A Nanobody Interface with a Flavobacterium Zinc Ribbon Protein

The target was a putative zinc ribbon domain-containing protein from Flavobacterium, possibly a single domain of it.

Target sequence: MENKILCQSCGMPLDTEAVKGTEKNGLKNNEYCKYCYENGAFKDSNMNLDEMRNNVKNQMKKLELHENAIQKAVNILPMLKRWKS

Starting nanobody: QVQLVESGGGMVQPGGSLRLSCAASGFVWGFYRDSWVRRAPGKGPEWVSYISDDGSSTDYADSVKGRFTISRDNAKNTLYLQMNSLKPEDTALYYCARTVTGFYWDTKTIWGQGTQVTVSS

Co-folded model of the target and the binder:
């Protein structure tokens, strides 16, 4: 069973090196994806959880995914490292 | 919202070449693999080739290996299929497809409309 790792900001699966974000030195980051984290920092450091919920919803709607799938993806966000605490 | 449009099909003689293009529009968060699939007259779909979103991984069906080359230009969001040494059995409607894997590993495959390739004397 392969290890399932999610971006700790948006919940994007980190299944490939290409989807991973980067540190300042260019090394891949194993906790955050490239849409959230680049060059050692969050791309939008002022974003709040509700805005991230909306981003996830909007991205999934572009693929015309069912509302059940959207709700599952949105519901995990509060448990992710970036938003927890 | 995400759309794929193929072009570059036509009629060629055996041994000829064609280059198919697939222009993608729209952007979505996810990782994806892009494919060419063809459907010959009276037959079901046949996978032809794929390429990963960063271009690092490619593969081909045995029937086209050595003759067809898949590539991509990410600046133009365009996928290509260079077809050389064409044979009559390559005659088909050629589709590009993008399989996006996104949040919670949900996947969706987006298809173009197809472009016709006809190889005959």
């Amino acid at each position: 069973m392969e290890n399932k790792i999610l971006c700790q900001s948006c919940g994007m699966p980190l299944d490939t090196e290409a989807v991973k974000g980067t540190e300042k030195n260019g090394l891949k980051n194993n906790e955050y994806c490239k849409y959230c984290y680049e060059n050692g920092a969050f791309k939008d450091s002022n974003m709040n959880l509700d805005e991230m919920r909306n981003n996830v919803k909007n991205q999934m709607k572009k693929l015309e995914l069912h509302e059940n799938a959207i709700q599952k993806a949105v519901n995990i966000l509060p448990m992710l490292k970036r938003w927890k605490s | 919202q995400v759309q794929l449009v193929e072009s570059g099909g036509g009629m060629v003689q055996p041994g000829g070449s064609l280059r198919l293009s697939c222009a993608a529009s729209g952007f979505v968060w996810g990782f994806y693999r892009d494919s060419w699939v063809r459907r010959a007259p009276g037959k079901g779909p046949e996978w032809v080739s794929y390429i990963s979103d960063d271009g690092s991984s490619t593969d081909y069906a045995d029937s086209v290996k050595g003759r067809f080359t898949i590539s991509r230009d990410n600046a133009k969001n365009t996928l290509y299929l260079q077809m050389n040494s064409l044979k009559p059995e390559d005659t088909a409607l050629y589709y590009c497809a993008r399989t996006v894997t996104g949040f919670y590993w949900d996947t969706k495959t987006i298809w173009g409309q197809g472009t016709q390739v006809t190889v005959s004397s």

The site on the target combined loops, including Cys10 to Pro13 and Tyr35, with helical surface around Gln59, Met60 and Leu63. The nanobody met it through its CDR1 and CDR3 loops. Numbering runs sequentially along each chain, without an antibody scheme.

All structures and outcomes here were computed, and none was tested experimentally. Each candidate was made from the best design so far, and its mutations were carried forward only where stated.

1. Gly30→Pro and Phe103→Tyr changed a glycine whose backbone hydrogen-bonded to target Tyr35 and a ring lying against target Cys10, Gly11, Met12, Val56, Gln59 and Met60. Predicted binding was far weaker than for the starting design. No reliable pose emerged. Proline may have distorted CDR1, or the added hydroxyl may have suited a largely nonpolar pocket poorly.

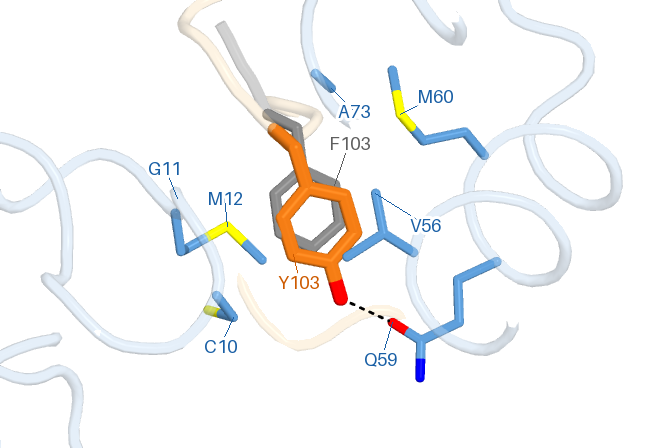
Phe103→Tyr near target Cys10, Met12 and Met60, with the old side chain gray, the new one orange and target residues blue. Dashes in these pictures mark polar contacts in a single prediction; some don't hold up in repeat predictions, and the text doesn't count them.

2. Val28→His replaced a CDR1 side chain resting against target Gln59, Lys62 and Leu63. The model suggested that this left affinity much lower than before. The binder could not be placed with confidence, perhaps because a larger, polar ring fitted badly against the helix.

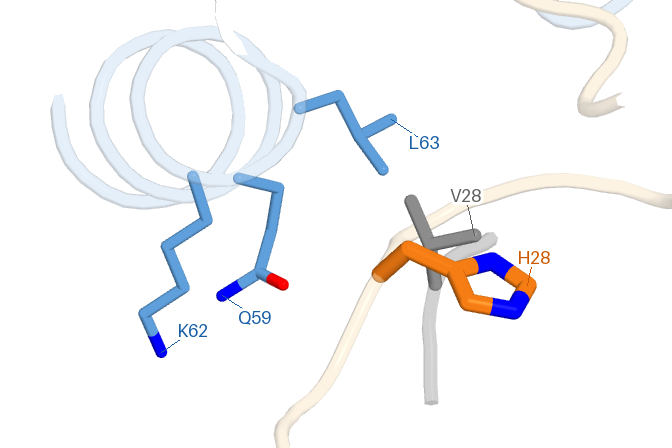
Val28→His beside target Gln59, Lys62 and Leu63.

3. Val100→Ile and Lys108→Phe altered CDR3 residues that both touched target Leu63. Relative to the best design so far, they greatly weakened the predicted association. The resulting geometry was uncertain, although crowding around that leucine was one possible cause.

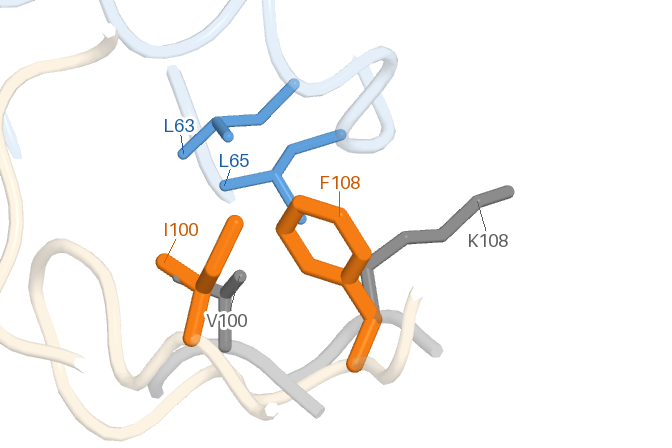
Val100→Ile and Lys108→Phe near target Leu63 and Leu65.

4. Val28→Arg changed the valine beside target Gln59, Lys62 and Leu63, while Trp29→Gln changed a ring against target Cys10, Tyr35 and Gln59. For this binder, the pair was predicted to hinder binding severely. No dependable complex resulted. Both mutations introduced flexible polar groups, probably sacrificing nonpolar packing.

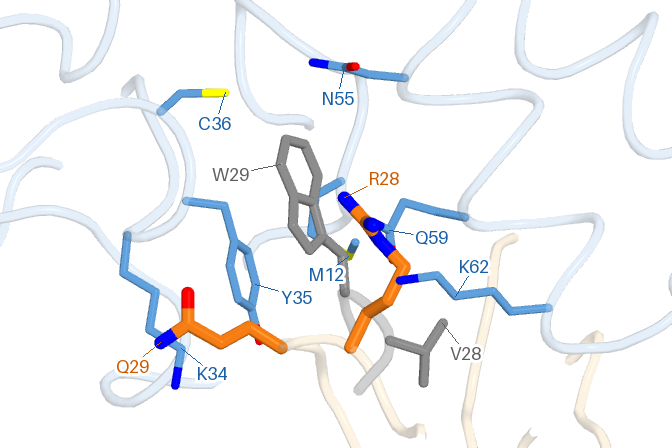
Val28→Arg and Trp29→Gln, overlaid on the earlier pose, near target Tyr35, Gln59 and Lys62.

5. Tyr104→Met replaced a CDR3 ring that contacted target Lys72 and Ile76. Computed binding strength was higher than for the best design so far, and the mutation was kept. The methionine lay against target Ala73, while binder Val28 lost contact with target Gln59. A flexible nonpolar chain may have fitted this helix more easily than a rigid ring.

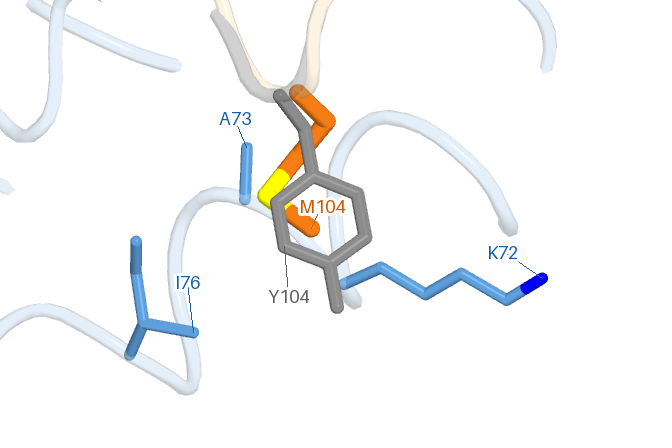
Tyr104→Met beside target Lys72, Ala73 and Ile76.

6. Gly30→Asn and Phe31→Met altered the glycine hydrogen-bonded to target Tyr35 and a ring touching target Asp15 and Thr16. The model suggested a large fall in affinity and gave no trustworthy pose. As with proline earlier, the loop may have needed a backbone shape favored by glycine, but neither candidate isolated that position.

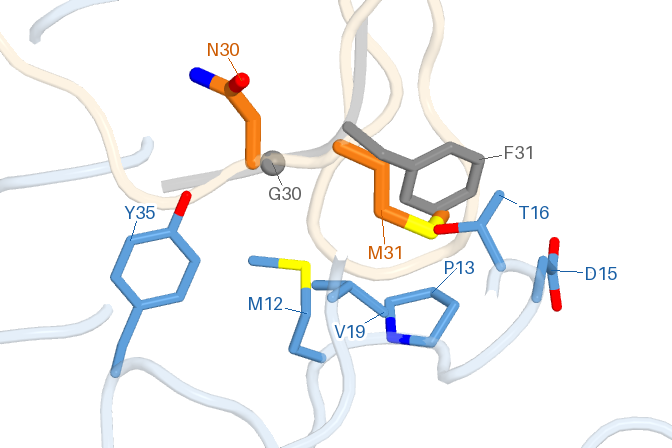
Gly30→Asn and Phe31→Met near target Asp15, Thr16 and Tyr35.

7. Trp29→Phe changed the ring against target Cys10, Tyr35 and Gln59, and Trp105→Gly removed one that touched target Lys4, Leu6 and Pro13 and hydrogen-bonded to Asp15. Relative to the best design so far, they weakened the modelled association. Binder Phe29 kept its backbone hydrogen bond to target Gln59 but no longer reached Cys10, and the glycine only grazed target Pro13. Lost packing at either position could have been responsible.

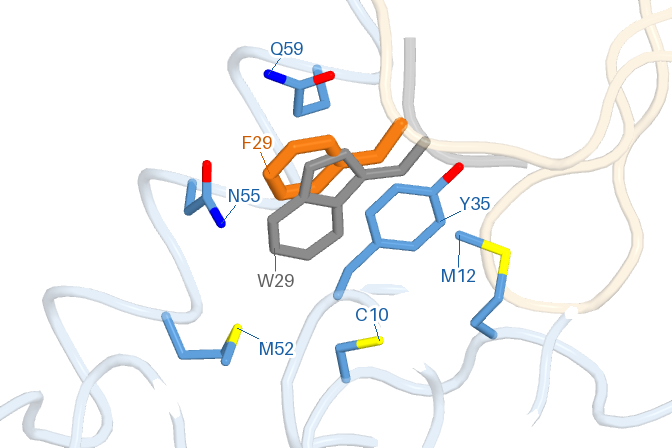
Trp29→Phe among target Cys10, Tyr35 and Gln59.

8. Phe27→Gln replaced a CDR1 ring against target Tyr35, and Trp105→Leu replaced the one spanning target Lys4, Leu6, Pro13 and Asp15. The pair was predicted to be roughly neutral for binding. The glutamine lost the ring's packing but retained a backbone hydrogen bond to target Lys62. The leucine touched target Lys4 and Pro13 without bonding to Asp15. Neither ring therefore seemed essential.

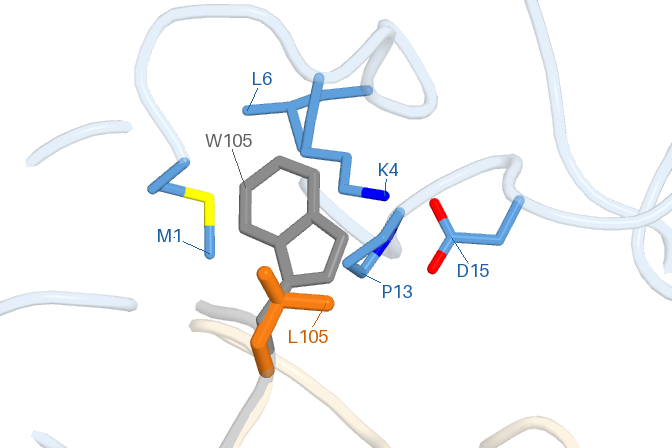
Trp105→Leu near target Lys4, Pro13 and Asp15.

9. Trp29→Pro changed the residue that lay against target Cys10, Tyr35 and Gln59 and bonded to the last through its backbone. Predicted binding strength fell far below that of the best design so far. The binder's placement was unresolved. Proline lacks both the broad ring and a backbone amide hydrogen, and either loss might have mattered.

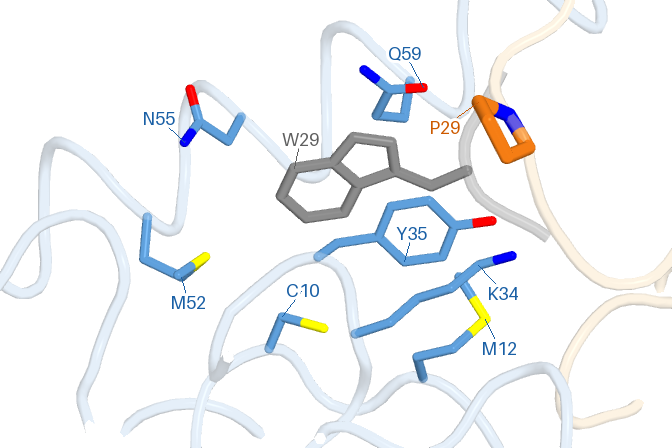
Trp29→Pro, overlaid on the earlier pose, near target Cys10, Tyr35 and Gln59.

10. Phe27→Tyr and Trp29→Phe exchanged rings that both contacted target Tyr35, the tryptophan also reaching Cys10 and Gln59. The model suggested lower affinity than before. Both backbone hydrogen bonds survived, but binder Tyr27 lost target Tyr35 and binder Phe29 lost target Cys10. The parallel with candidate 7 pointed to the smaller ring at position 29, without proving it responsible.

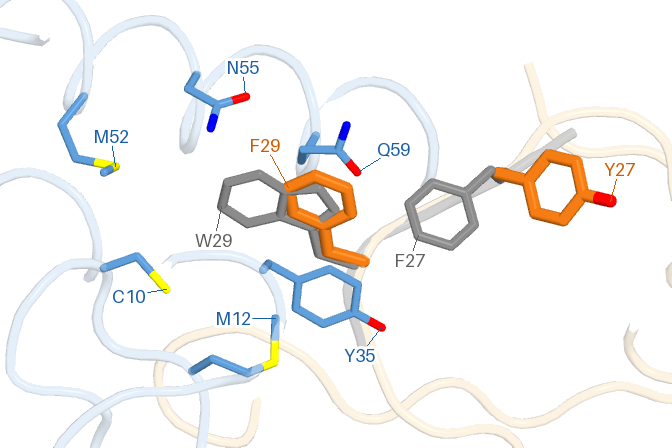
Phe27→Tyr and Trp29→Phe near target Cys10, Tyr35 and Gln59.

11. Gly30→Ile and Phe103→Tyr altered the backbone partner of target Tyr35 and the ring between target Met12, Val56 and Met60. Relative to the best design so far, they sharply weakened the computed association. No convincing pose remained. As in candidate 1, losing glycine could not be separated from adding a hydroxyl to the pocket.

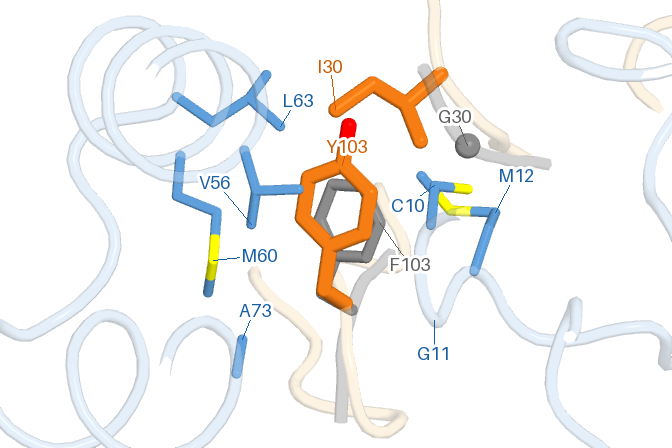
Gly30→Ile and Phe103→Tyr with target Cys10, Met12, Val56 and Met60.

12. Val28→Thr changed the valine against target Lys62 and Leu63, and Trp29→Phe changed the ring against target Cys10, Tyr35 and Gln59. Together they were predicted to hinder binding greatly. New contacts could not be assigned reliably. Earlier candidates containing Phe29 had suffered less, which cast suspicion on the threonine.

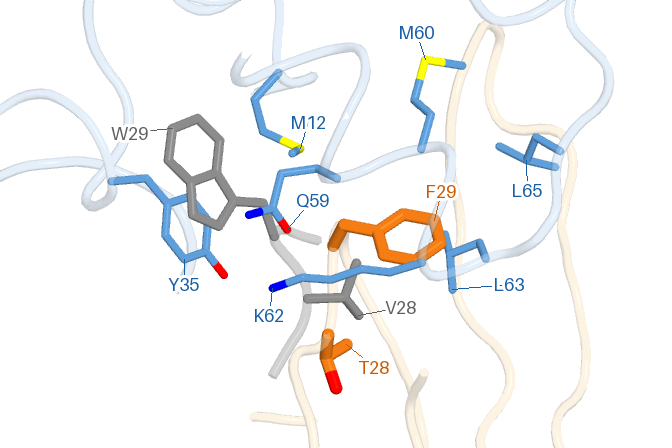
Val28→Thr and Trp29→Phe, overlaid on the earlier pose, near target Tyr35, Lys62 and Leu63.

13. Val28→Thr alone altered the contact with target Lys62 and Leu63. Computed binding strength was far lower than for the best design so far, again without a reliable pose. Threonine resembles valine in shape but has a hydroxyl in place of a methyl group, so the likely problem was polarity against a nonpolar patch.

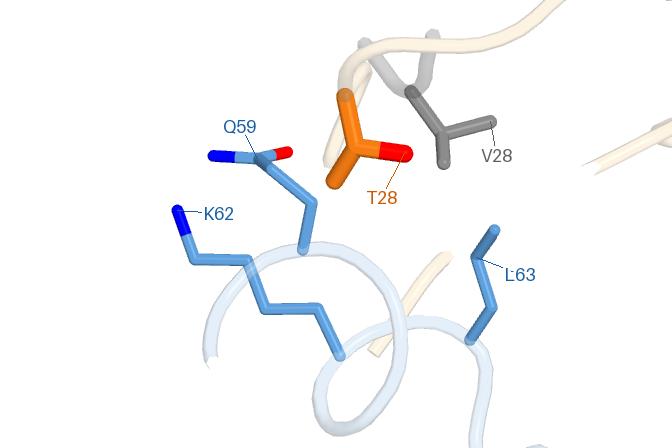
Val28→Thr beside target Gln59, Lys62 and Leu63.

14. Val100→Ile lengthened a side chain touching target Leu63, while Trp105→Tyr changed the ring over target Lys4, Leu6, Pro13 and Asp15. The model suggested that affinity stayed about where it was. The isoleucine still met target Leu63, and the tyrosine retained target Pro13 and a hydrogen bond to Asp15. This apparent tolerance of isoleucine made Lys108→Phe the likelier difficulty in candidate 3.

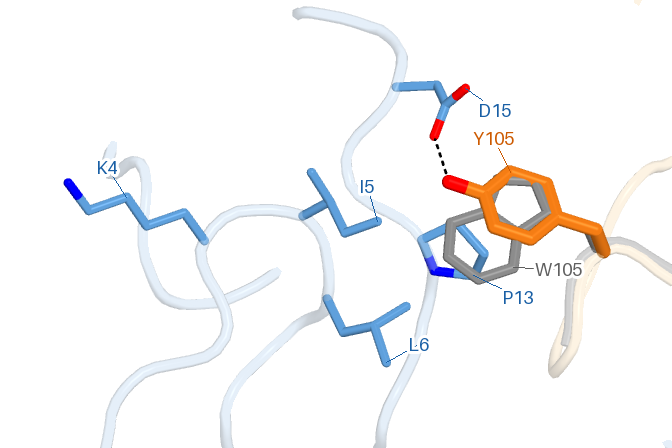
Trp105→Tyr near target Leu6, Pro13 and Asp15.

15. Phe103→Trp enlarged the ring in the pocket around target Met12, Val56 and Met60, and Ile110→Met changed a CDR3 residue that only brushed target Leu63. Relative to the best design so far, they weakened the predicted association. The tryptophan kept the pocket contacts, reached target Ala73 and hydrogen-bonded to the backbone of target Cys10, while the new methionine made no lasting contact. These contacts did not explain the decline.

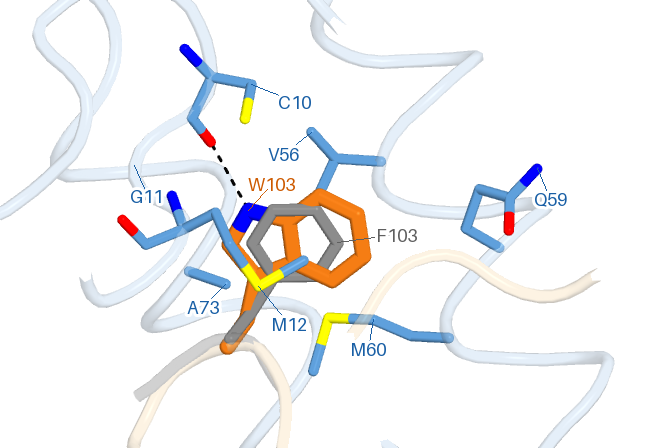
Phe103→Trp among target Cys10, Met12, Met60 and Ala73.

16. Phe27→Trp changed the ring against target Tyr35, and Gly102→Leu added a side chain where CDR3 scarcely met target Met12 and Pro13. The pair was predicted to help binding, and both were kept. The tryptophan retained only the backbone bond to target Lys62, while the leucine reached target Met12, Gln59, Met60 and Leu63. Filling nonpolar space between loop and helix plausibly helped, although neither mutation was tested alone.

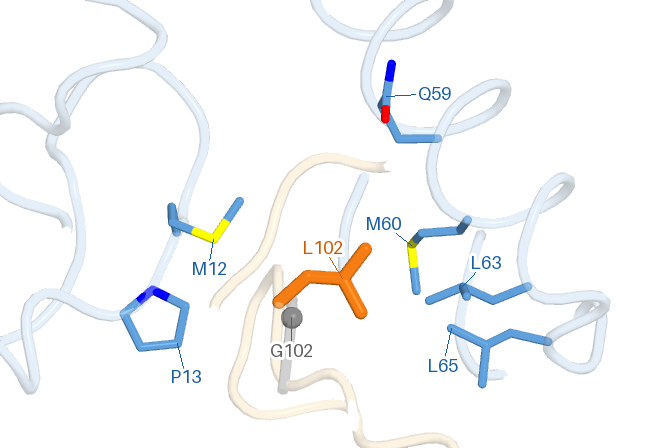
Gly102→Leu among target Met12, Gln59, Met60 and Leu63.

17. Met104→Thr shortened a residue that touched target Ala73 and Ile76 and by now shared a backbone hydrogen bond with target Gly11. Predicted binding strength was lower than for the best design so far. The bond persisted but the packing disappeared, suggesting that threonine was too short to reach the helix.

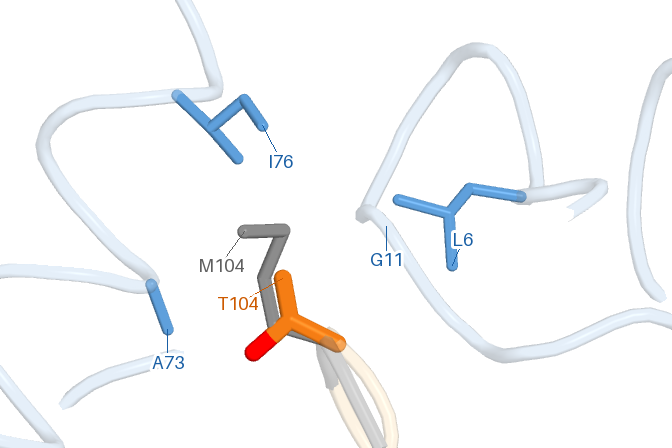
Met104→Thr near target Gly11, Ala73 and Ile76.

18. Leu102→Gly removed the side chain against target Met12, Gln59, Met60 and Leu63, and Trp105→Gly removed one that touched target Ile5, Leu6 and Pro13 and bonded to Asp15. The model suggested that affinity was little changed. Both glycines made only glancing contact, so the contacts did not account for the outcome. The result cautioned against crediting Leu102 alone for the gain in candidate 16.

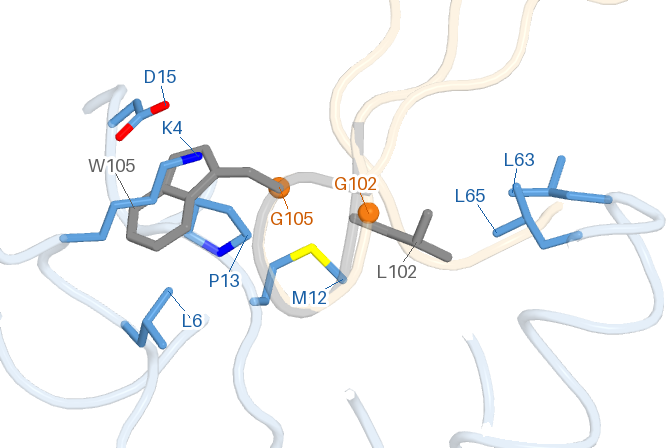
Leu102→Gly and Trp105→Gly near target Met12, Pro13, Asp15 and Leu63.

19. Phe31→Leu replaced a CDR1 ring then touching target Pro13 and Asp15, and Asp106→Ile replaced a CDR3 carboxylate beside target Met60. Relative to the best design so far, they strengthened the modelled association, and both were kept. The leucine met target Met12, Pro13 and Val19, and the isoleucine met target Met60, Leu65 and Ala69. Better matching of nonpolar surfaces was the likely reason, though each mutation's share was unknown.

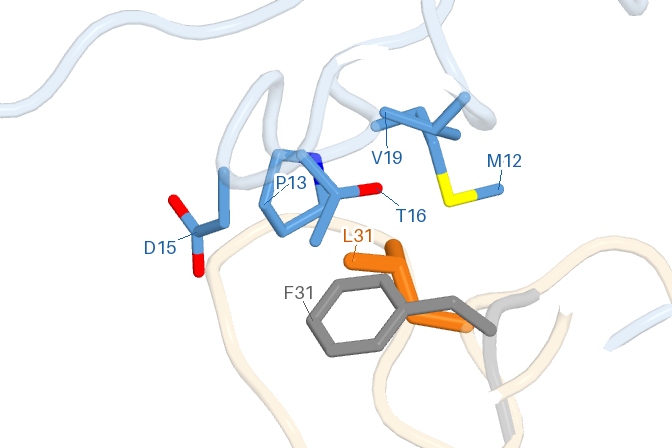
Phe31→Leu near target Met12, Pro13 and Val19.

Candidate 19 was the best design overall, with predicted binding far stronger than at the start. It carried Phe27→Trp, Phe31→Leu, Gly102→Leu, Tyr104→Met and Asp106→Ile.

Final nanobody: QVQLVESGGGMVQPGGSLRLSCAASGWVWGLYRDSWVRRAPGKGPEWVSYISDDGSSTDYADSVKGRFTISRDNAKNTLYLQMNSLKPEDTALYYCARTVTLFMWITKTIWGQGTQVTVSS

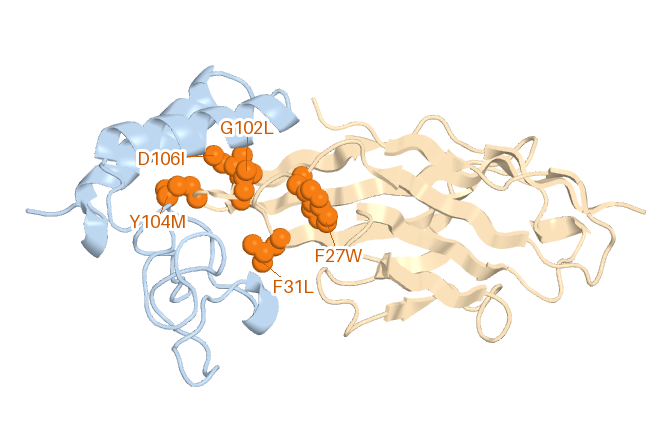
The whole final complex, with the target pale blue, the binder pale orange and side chains that differ from the start as orange spheres.

Against this target, the predictions favored nonpolar packing across loop and helix, supported by backbone hydrogen bonds. In the binder's CDR1, that meant a compact nonpolar valine at 28, a broad tryptophan at 29 and probably glycine at 30. In CDR3, it meant a long, flexible methionine at 104 and probably phenylalanine at 103, in the pocket around target Met12 and Met60. Binder Trp27 with Leu102, and Leu31 with Ile106, were favored as pairs, whereas position 105 seemed permissive despite its extensive contacts.

The predictions most clearly disfavored polar side chains at binder position 28, proline at 29 and threonine at 104. Evidence from paired mutations also argued against shrinking Trp29, replacing Gly30, putting tyrosine or tryptophan at 103, or putting phenylalanine at 108.